User: An exposed tyrosine with acidic residues close by is the most distinctive feature of this site on RsmD, the enzyme that methylates guanine 966 of 16S rRNA. I want to learn what makes a small two-helix binder better there.
Target, RsmD: MLGKVRPTTGKVLESILSTLDDYWEGARVLDLFAGSGSLGLAAQAHGAREVVAVEGHSKVAAPLRKKLQLIVGVLPAALSKVEGRFDIILGDPPYGVPEGPSTLALLSPLLEPDGWIVWEHHHKDPYPDPVPGLSLWRCRRFGETAVSYYRQGGISPD
Starting binder, 65 residues: QSIEEIYERIAFLIQRLKRLIKKLEEEYENGNEENIKFAKEKFKAKVEALRFYLRALIKMIRRQQ
What should I know before we go through the substitutions?

Expert: That everything here is computed: the structures are models, and each change in binding is a prediction that no one has observed. The tyrosine is target Tyr23, with Asp21 and Asp22 just before it. Further acidic residues, Asp87, Glu112 and Asp114, lie elsewhere on the site, beside Pro113. Trp137 sits on a strand near Arg138, Arg140 and Arg151. The binder lays both helices across this surface. The starting design is our first template, and each round is compared with the best design so far.

User: Start with helix 2, where Ala49 faces the target. Does A49Y enhance binding?

Expert: No, it is predicted to reduce binding, so the template stays. In the template, the binder's Ala49 packs against target Pro113 and Asp114. The model finds no reliable placement for Tyr49. A likely reason is size: tyrosine is far bulkier than the alanine that fits there.

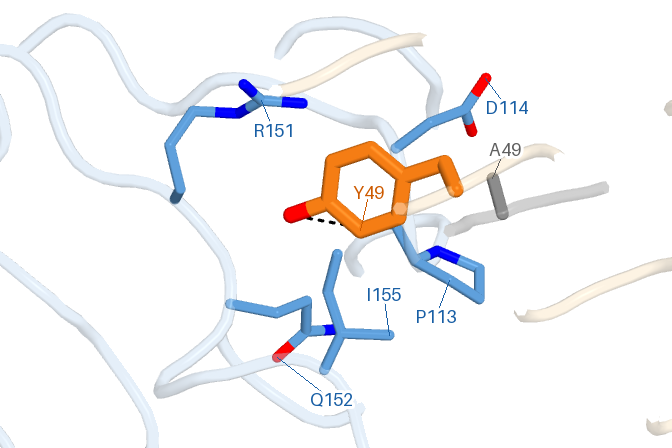
A49Y on the binder, with the old side chain in gray, the new one in orange and target residues including Pro113, Asp114 and Ile155 in blue. Each close-up shows one of several predicted models, with close polar atoms joined by dashes; a bond that most other predictions lack is treated as absent in the text.

User: Next, two helix 1 substitutions together: R9N + K23H. Rank the variant against the template.

Expert: The template is predicted to bind much more strongly, and it is kept. The binder's Arg9 forms salt bridges with target Asp87, Glu112 and Asp114, despite having Arg49's like charge nearby. Lys23 pairs with target Asp21. Neither replacement is placed with confidence. Asparagine has no charge and histidine is mostly neutral, so weaker attraction to the acidic residues probably contributes. The round can't divide the blame between them.

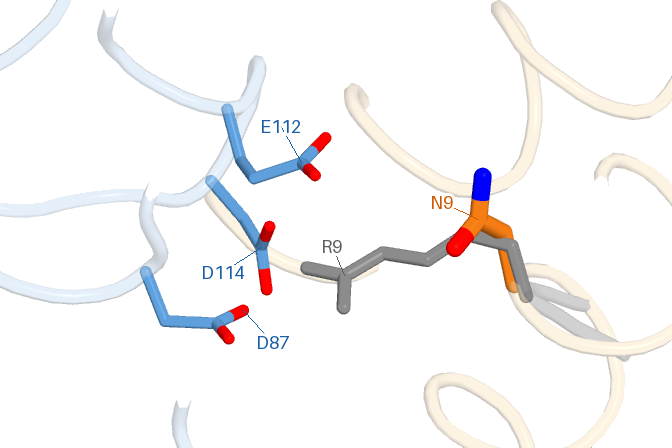
R9N laid onto the earlier design's pose, with target Asp87, Glu112 and Asp114.

User: Should E48D, on helix 2, be considered a gain-of-binding variant?

Expert: No, predicted binding is about the same, and the template doesn't change. Glu48 packs against target Ile155, whereas Asp48 makes a salt bridge with target Arg151. The shorter side chain keeps the negative charge, and one contact seems to make up for the other.

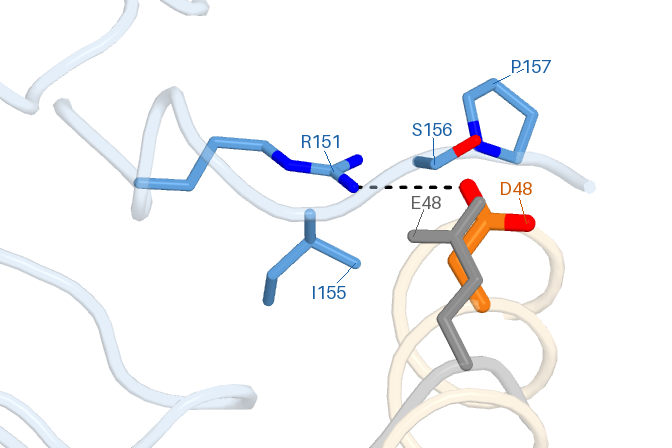
E48D on the binder, with target Arg151, Ile155, Ser156 and Pro157.

User: Now R9A + E48Q. Relative to the template, is that a tighter or a looser binder?

Expert: Much looser, by prediction, so the template stands. Alanine at 9 can't make the salt bridges that Arg9 makes with Asp87, Glu112 and Asp114 of the target. Glutamine at 48 drops the negative charge, and neither new side chain has a trustworthy pose. Losing Arg9's charge is the likelier problem, since position 48 has just tolerated a change, but this pair doesn't prove it.

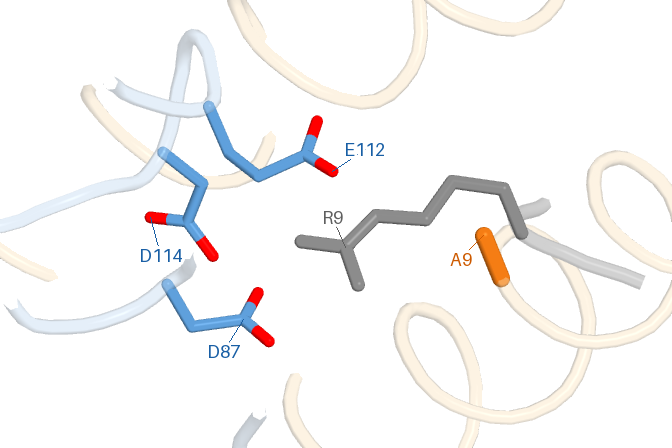
R9A on the binder, with target Asp87, Glu112 and Asp114.

User: Lys23 on its own, then. Can you tell me whether K23Y improves or worsens binding?

Expert: It worsens it, and by a large margin in the prediction. The template is retained. Lys23 pairs with target Asp21, and tyrosine, which is neutral, can't replace that salt bridge. The model gives Tyr23 of the binder no dependable position. As this is a single substitution, the loss belongs to it alone.

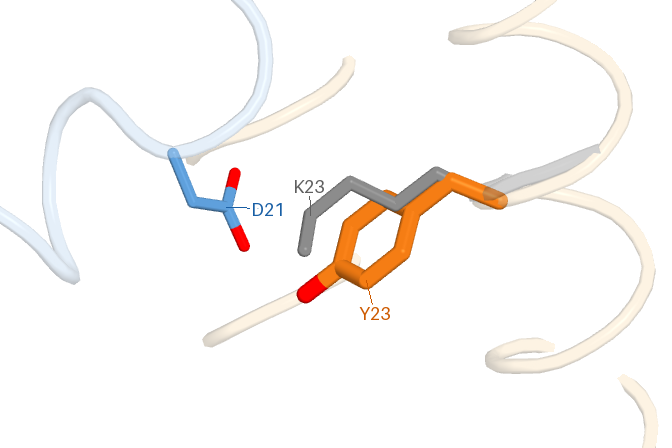
K23Y laid onto the earlier design's pose, with target Asp21.

User: Back on helix 2, take A45V + Y53R. An upgrade or a downgrade?

Expert: A large downgrade, according to the model, and the template remains. Ala45 only grazes target Arg151 and Ile155. Tyr53 does more, with a hydrogen bond to target Glu112 and packing against Pro113. Neither Val45 nor Arg53 is confidently placed. Charge alone wouldn't have forecast this, because an arginine should be welcome near Glu112. The contacts leave the cause open.

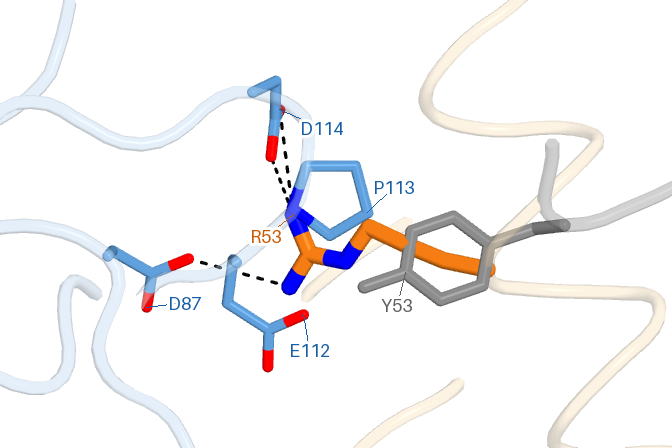
Y53R on the binder, with target Asp87, Glu112, Pro113 and Asp114.

User: Does A49E enhance binding?

Expert: No, it is expected to reduce binding severely, and the template is kept. Ala49 sits against target Pro113 and Asp114. Glutamate brings a negative charge close to that aspartate, so repulsion is a reasonable inference, with its greater size a second handicap. No firm pose emerges for it.

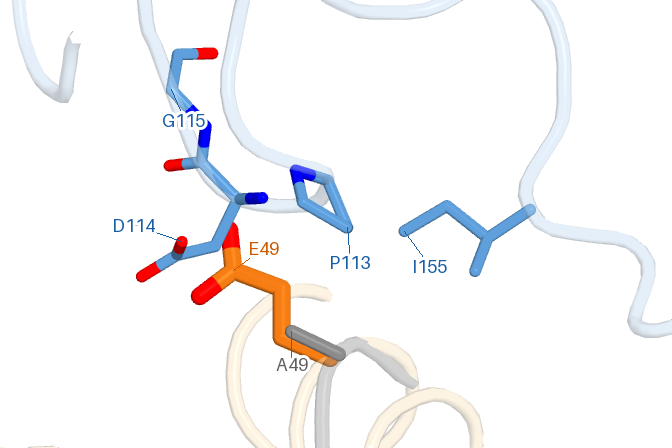
A49E laid onto the earlier design's pose, with target Pro113, Asp114, Gly115 and Ile155.

User: A bigger set: R16F + K46E + E48I + F52W. How does it rank against the template?

Expert: The template is predicted to bind more strongly, so it stays. Arg16 hydrogen-bonds to the backbone of target Tyr23 and Glu25, packs on Tyr23 and pairs with Asp87. Lys46 packs on Tyr23 and pairs with Asp114, while Glu48 and Phe52 both touch Ile155, and Phe52 also touches Pro113. All four replacements lack a reliable pose. Reversing the charge at 46 beside Asp114 looks unfavorable, but four simultaneous changes can't be untangled.

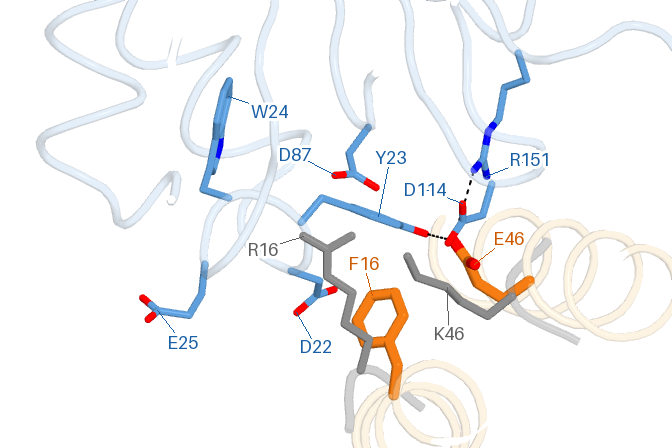
R16F and K46E on the binder, with target residues including Tyr23, Glu25, Asp87 and Asp114.

User: Another set of four: F12R + R16K + F38E + A49G. Is it a gain-of-binding variant?

Expert: No, it is predicted to be neutral, and the template doesn't change. Arg12 gives up Phe12's packing on target Gly26 and sits near Arg49, a like charge. Lys16 keeps the hydrogen bonds to the backbone of Tyr23 and Glu25 but loses the salt bridge with Asp87. Glu38 still packs on Trp137, trades Thr19 for a salt bridge with Arg140, and Gly49 just brushes Pro113 and Asp114. Elsewhere, the backbone of the binder's Lys42 gains a hydrogen bond to target Tyr23, while Lys23 loses its pairing with Asp21. Gains and losses appear to cancel.

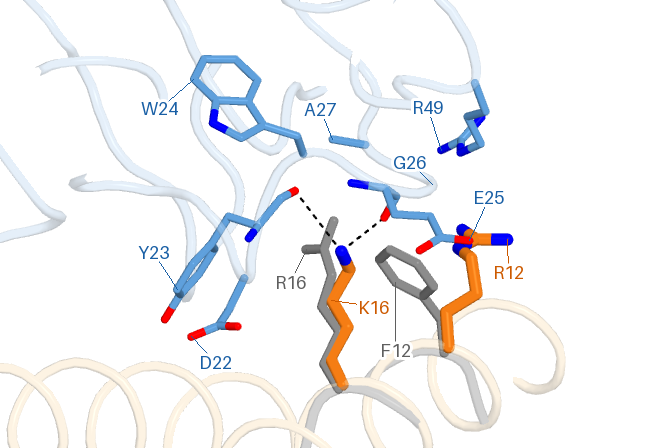
F12R and R16K on the binder, with target residues including Tyr23, Glu25, Gly26 and Arg49.

User: Ala49 again, alone: A49V. Tighter or looser than the template?

Expert: Looser, the model predicts, so the template is unchanged. Valine is only modestly larger than alanine and stays nonpolar, yet it has no dependable placement against Pro113 and Asp114. Limited room at this position is the simplest inference.

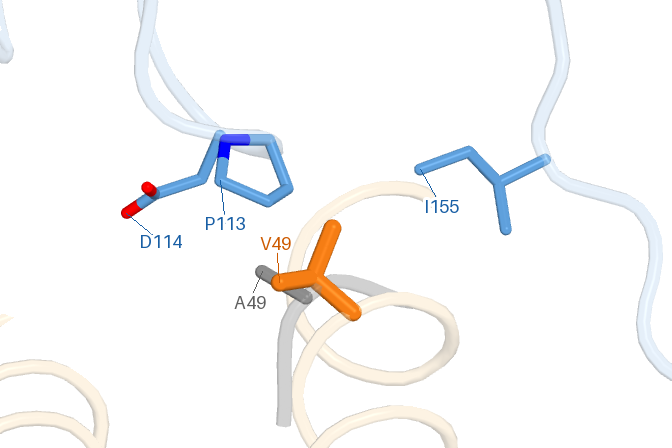
A49V on the binder, with target Pro113, Asp114 and Ile155.

User: Does R9H + R16Y + L20N + Y53W improve or worsen binding?

Expert: It worsens it, in the prediction, and the template holds. Two arginines that pair with acidic target residues are lost: Arg9, which reaches Asp87, Glu112 and Asp114, and Arg16, which reaches Asp87. Leu20's packing on Asp22 and Tyr53's hydrogen bond to Glu112 are also put at risk. None of the new side chains is confidently positioned. Reduced positive charge is a plausible cause, though the round doesn't isolate it.

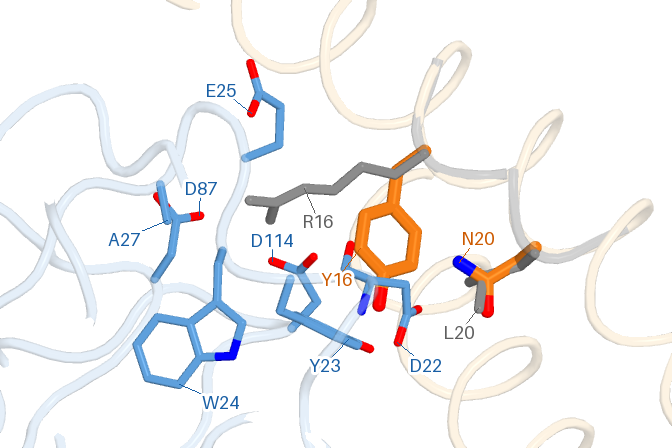
R16Y and L20N laid onto the earlier design's pose, with target residues including Asp22, Tyr23, Glu25 and Asp87.

User: And R9S + F38V, one substitution on each helix: upgrade or downgrade?

Expert: A steep downgrade by prediction, leaving the template in place. Serine at 9 has no charge to offer Asp87, Glu112 and Asp114. Phe38 packs on target Thr19 and Trp137, and valine is smaller. The model is unsure where either new side chain goes. The missing charge probably matters, but Val38 may share the blame.

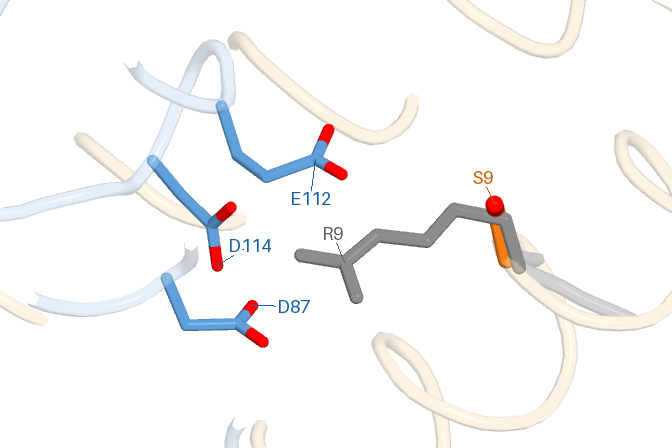
R9S laid onto the earlier design's pose, with target Asp87, Glu112 and Asp114.

User: Does F38L + E48D enhance binding?

Expert: No, predicted binding is essentially unaltered, and we keep the template. Leu38 still packs on both Thr19 and Trp137, as Phe38 does. Asp48 has no lasting contact this time, while the binder's Lys59 gains a salt bridge with target Asp158. A nonpolar side chain of leucine's size seems sufficient at 38.

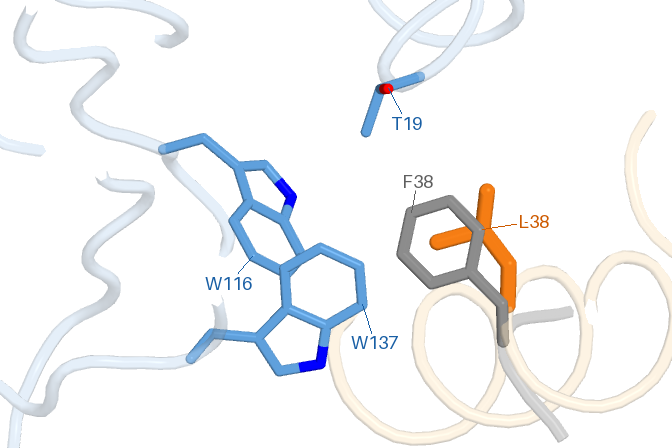
F38L on the binder, with target Thr19, Trp116 and Trp137.

User: Rank L20Y + K42M + Y53Q + R55Y against the template.

Expert: The template is predicted to be far stronger, and it stays. The binder's Lys42 is busy: it hydrogen-bonds to the backbone of target Thr19, pairs with Asp21 and Asp22, and packs on Asp22 and Tyr23. Methionine has no charge for those aspartates, a likely part of the loss. Leu20 had packed on Asp22, Tyr53 had bonded to Glu112 and packed on Pro113, and Arg55 had packed on Pro157. With no confident pose for any replacement, the shares can't be assigned.

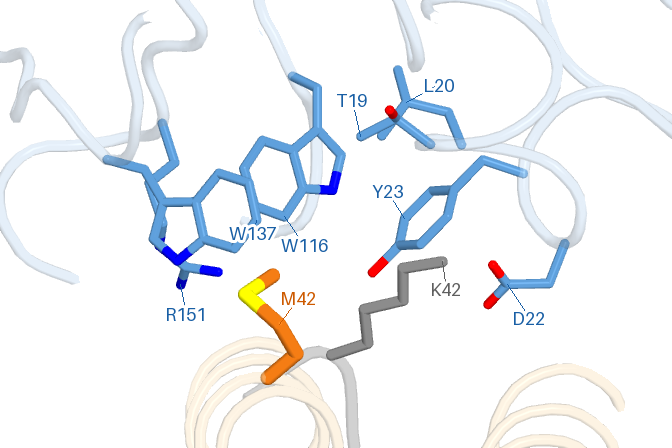
K42M laid onto the earlier design's pose, with target residues including Thr19, Asp22, Tyr23 and Trp137.

User: Should L13F + F52Y be considered a gain-of-binding variant?

Expert: No, it is predicted to lose binding, so the template is retained. Leu13 packs on target Asp114, and Phe52 on Pro113 and Ile155. Both substitutions are conservative, and neither new side chain is placed reliably. The contacts don't explain the loss, or say which change causes it.

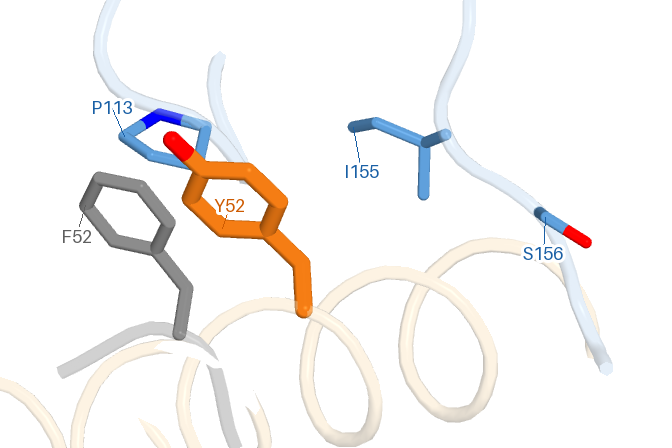
F52Y on the binder, with target Pro113, Ile155 and Ser156.

User: Now F38E + K46L, both on helix 2. Tighter or looser than the template?

Expert: Tighter, by prediction, and this variant becomes the new template. Glu38 keeps its packing on Trp137, leaves Thr19, and gains a salt bridge with target Arg138. Leu46 gives up Lys46's salt bridge with Asp114 and its packing on Tyr23, and now only skims Asp114. A negative charge near the target's strand arginines is the likelier source of benefit, but the two substitutions were not separated.

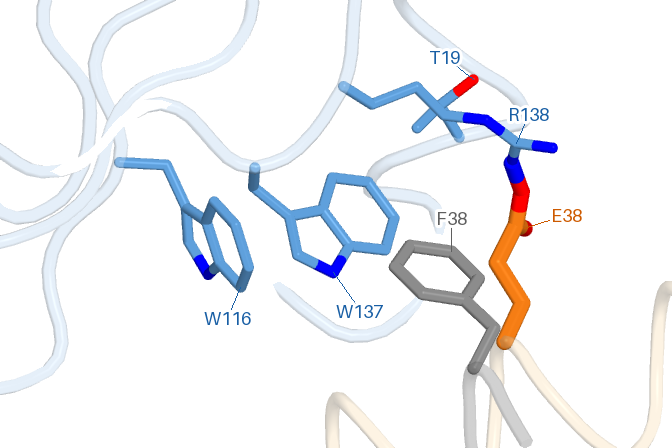
F38E on the binder, with target Thr19, Trp116, Trp137 and Arg138.

User: From that template, can you tell me whether R16L improves or worsens binding?

Expert: It improves it, with a large predicted gain, and is carried forward. In this template, Arg16 hydrogen-bonds to the backbone of target Tyr23, packs on Tyr23, and pairs with Asp87 and Asp114. Leu16 keeps just the packing on Tyr23. Around it, the binder's Arg19 now packs on Asp22 and hydrogen-bonds to the backbone of Glu25, and Leu20 packs on Tyr23. Perhaps a nonpolar side chain simply suits the tyrosine's aromatic ring better. The credit is Leu16's alone, though the contact list doesn't fully account for so large a gain.

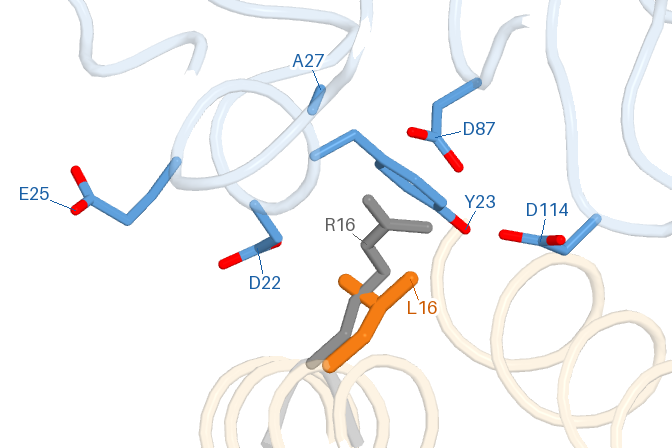
R16L on the binder, with target residues including Asp22, Tyr23, Glu25 and Asp87.

User: On top of that, Q1R + F12R + L13T + A45G. An upgrade or a downgrade?

Expert: An upgrade, the model predicts, and it becomes the template. Gln1 had no steady contact; Arg1 pairs with target Glu112, though Arg85 is a like charge nearby. Phe12 packed on Gly26 and Asp87. Arg12 packs on Ala27 and Asp87, pairs with Asp87, and hydrogen-bonds to the backbone of Tyr23 and Glu25. Thr13 merely grazes Asp114, where Leu13 had packed, and Gly45 grazes Arg151 just as Ala45 did. Lys23 gains a salt bridge with Asp22, while Arg19 loses its contacts with Glu25 and Leu20 its packing on Tyr23. Added positive charge near acidic residues is the probable theme, but no single substitution can claim the gain.

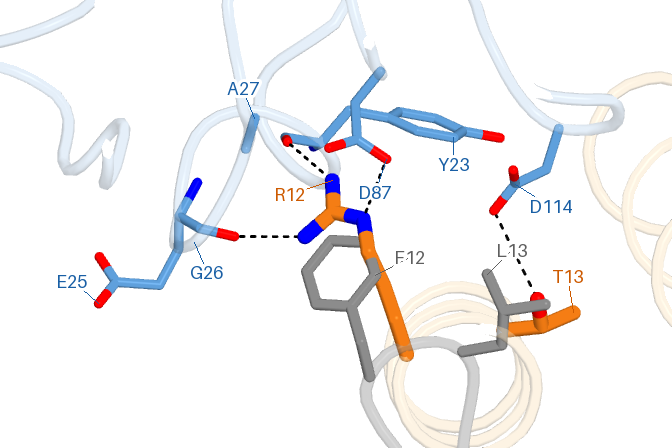
F12R and L13T on the binder, with target residues including Tyr23, Glu25, Ala27 and Asp87.

User: Does F52S enhance binding further?

Expert: No, binding is predicted to be about the same, so the template stays. Ser52 still touches target Pro113, as Phe52 did. Nearby, Glu48 now packs on Ile155 and Tyr53 on Asp114, while Leu20 loses its packing on Asp22. The large aromatic ring seems dispensable here, perhaps because neighboring contacts compensate.

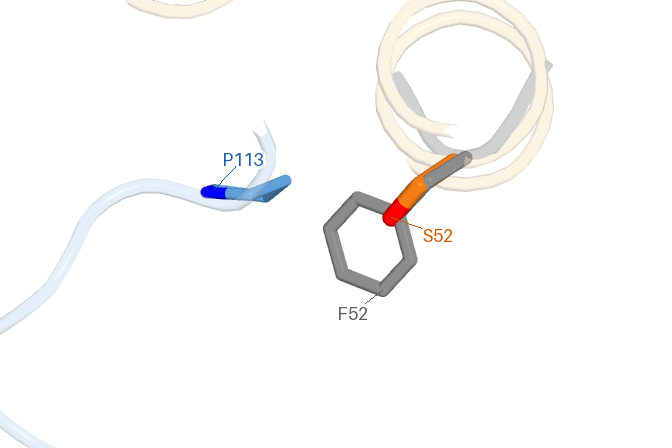
F52S on the binder, with target Pro113.

User: Which design is the overall best, then?

Expert: The template that came out of Q1R + F12R + L13T + A45G, which also carries F38E, K46L and R16L. It is predicted to bind far more strongly than the starting design, and its modelled interface is confident.
Best design: RSIEEIYERIARTIQLLKRLIKKLEEEYENGNEENIKEAKEKFKGLVEALRFYLRALIKMIRRQQ

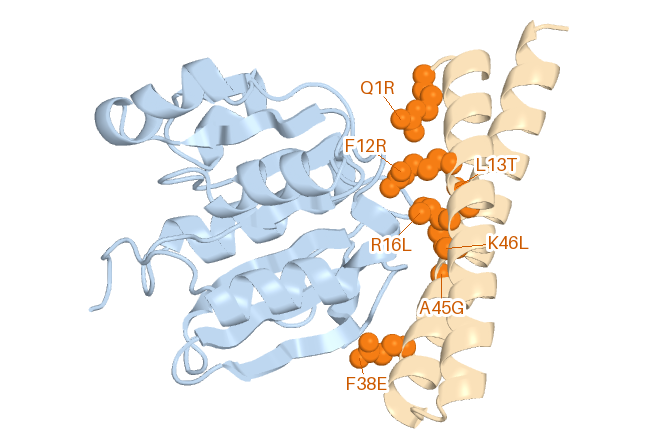
The whole final complex, with the target in pale blue, the binder in pale orange and the side chains that differ from the start as orange spheres.

User: What does this target want from a binder?

Expert: Mostly, the predictions favor charge that complements each patch. On helix 1, keep positive side chains facing the acidic residues. Arg9 meets Asp87, Glu112 and Asp114, and every round that removed it lost binding, though always alongside another substitution. Lys23 meets Asp21 and Asp22, and replacing it with tyrosine alone was costly. Arg12 and Arg1 add similar pairings in the best design, but they arrived in a group.

Position 16 is the exception. It faces Tyr23, and leucine there gave a large gain on its own, even at the expense of salt bridges. Phenylalanine and tyrosine appeared only in losing groups, so they remain doubtful rather than excluded.

On helix 2, position 38 lies by Trp137 and the strand arginines. Glutamate suits it in the best design, and leucine was tolerated. Keep Lys42 near Thr19 and Trp137, and Tyr53 against Glu112 and Pro113; changes to either came only in losing groups, so their individual worth is inferred. Position 49 needs a small side chain beside Pro113 and Asp114: tyrosine, valine and glutamate each hurt alone, while glycine passed in a neutral group.

Positions 48 and 52 are more forgiving, since aspartate and serine, respectively, were neutral there by themselves. The main things to avoid are bulk at 49, loss of positive charge at 9 or 23, and new negative charge beside Asp114.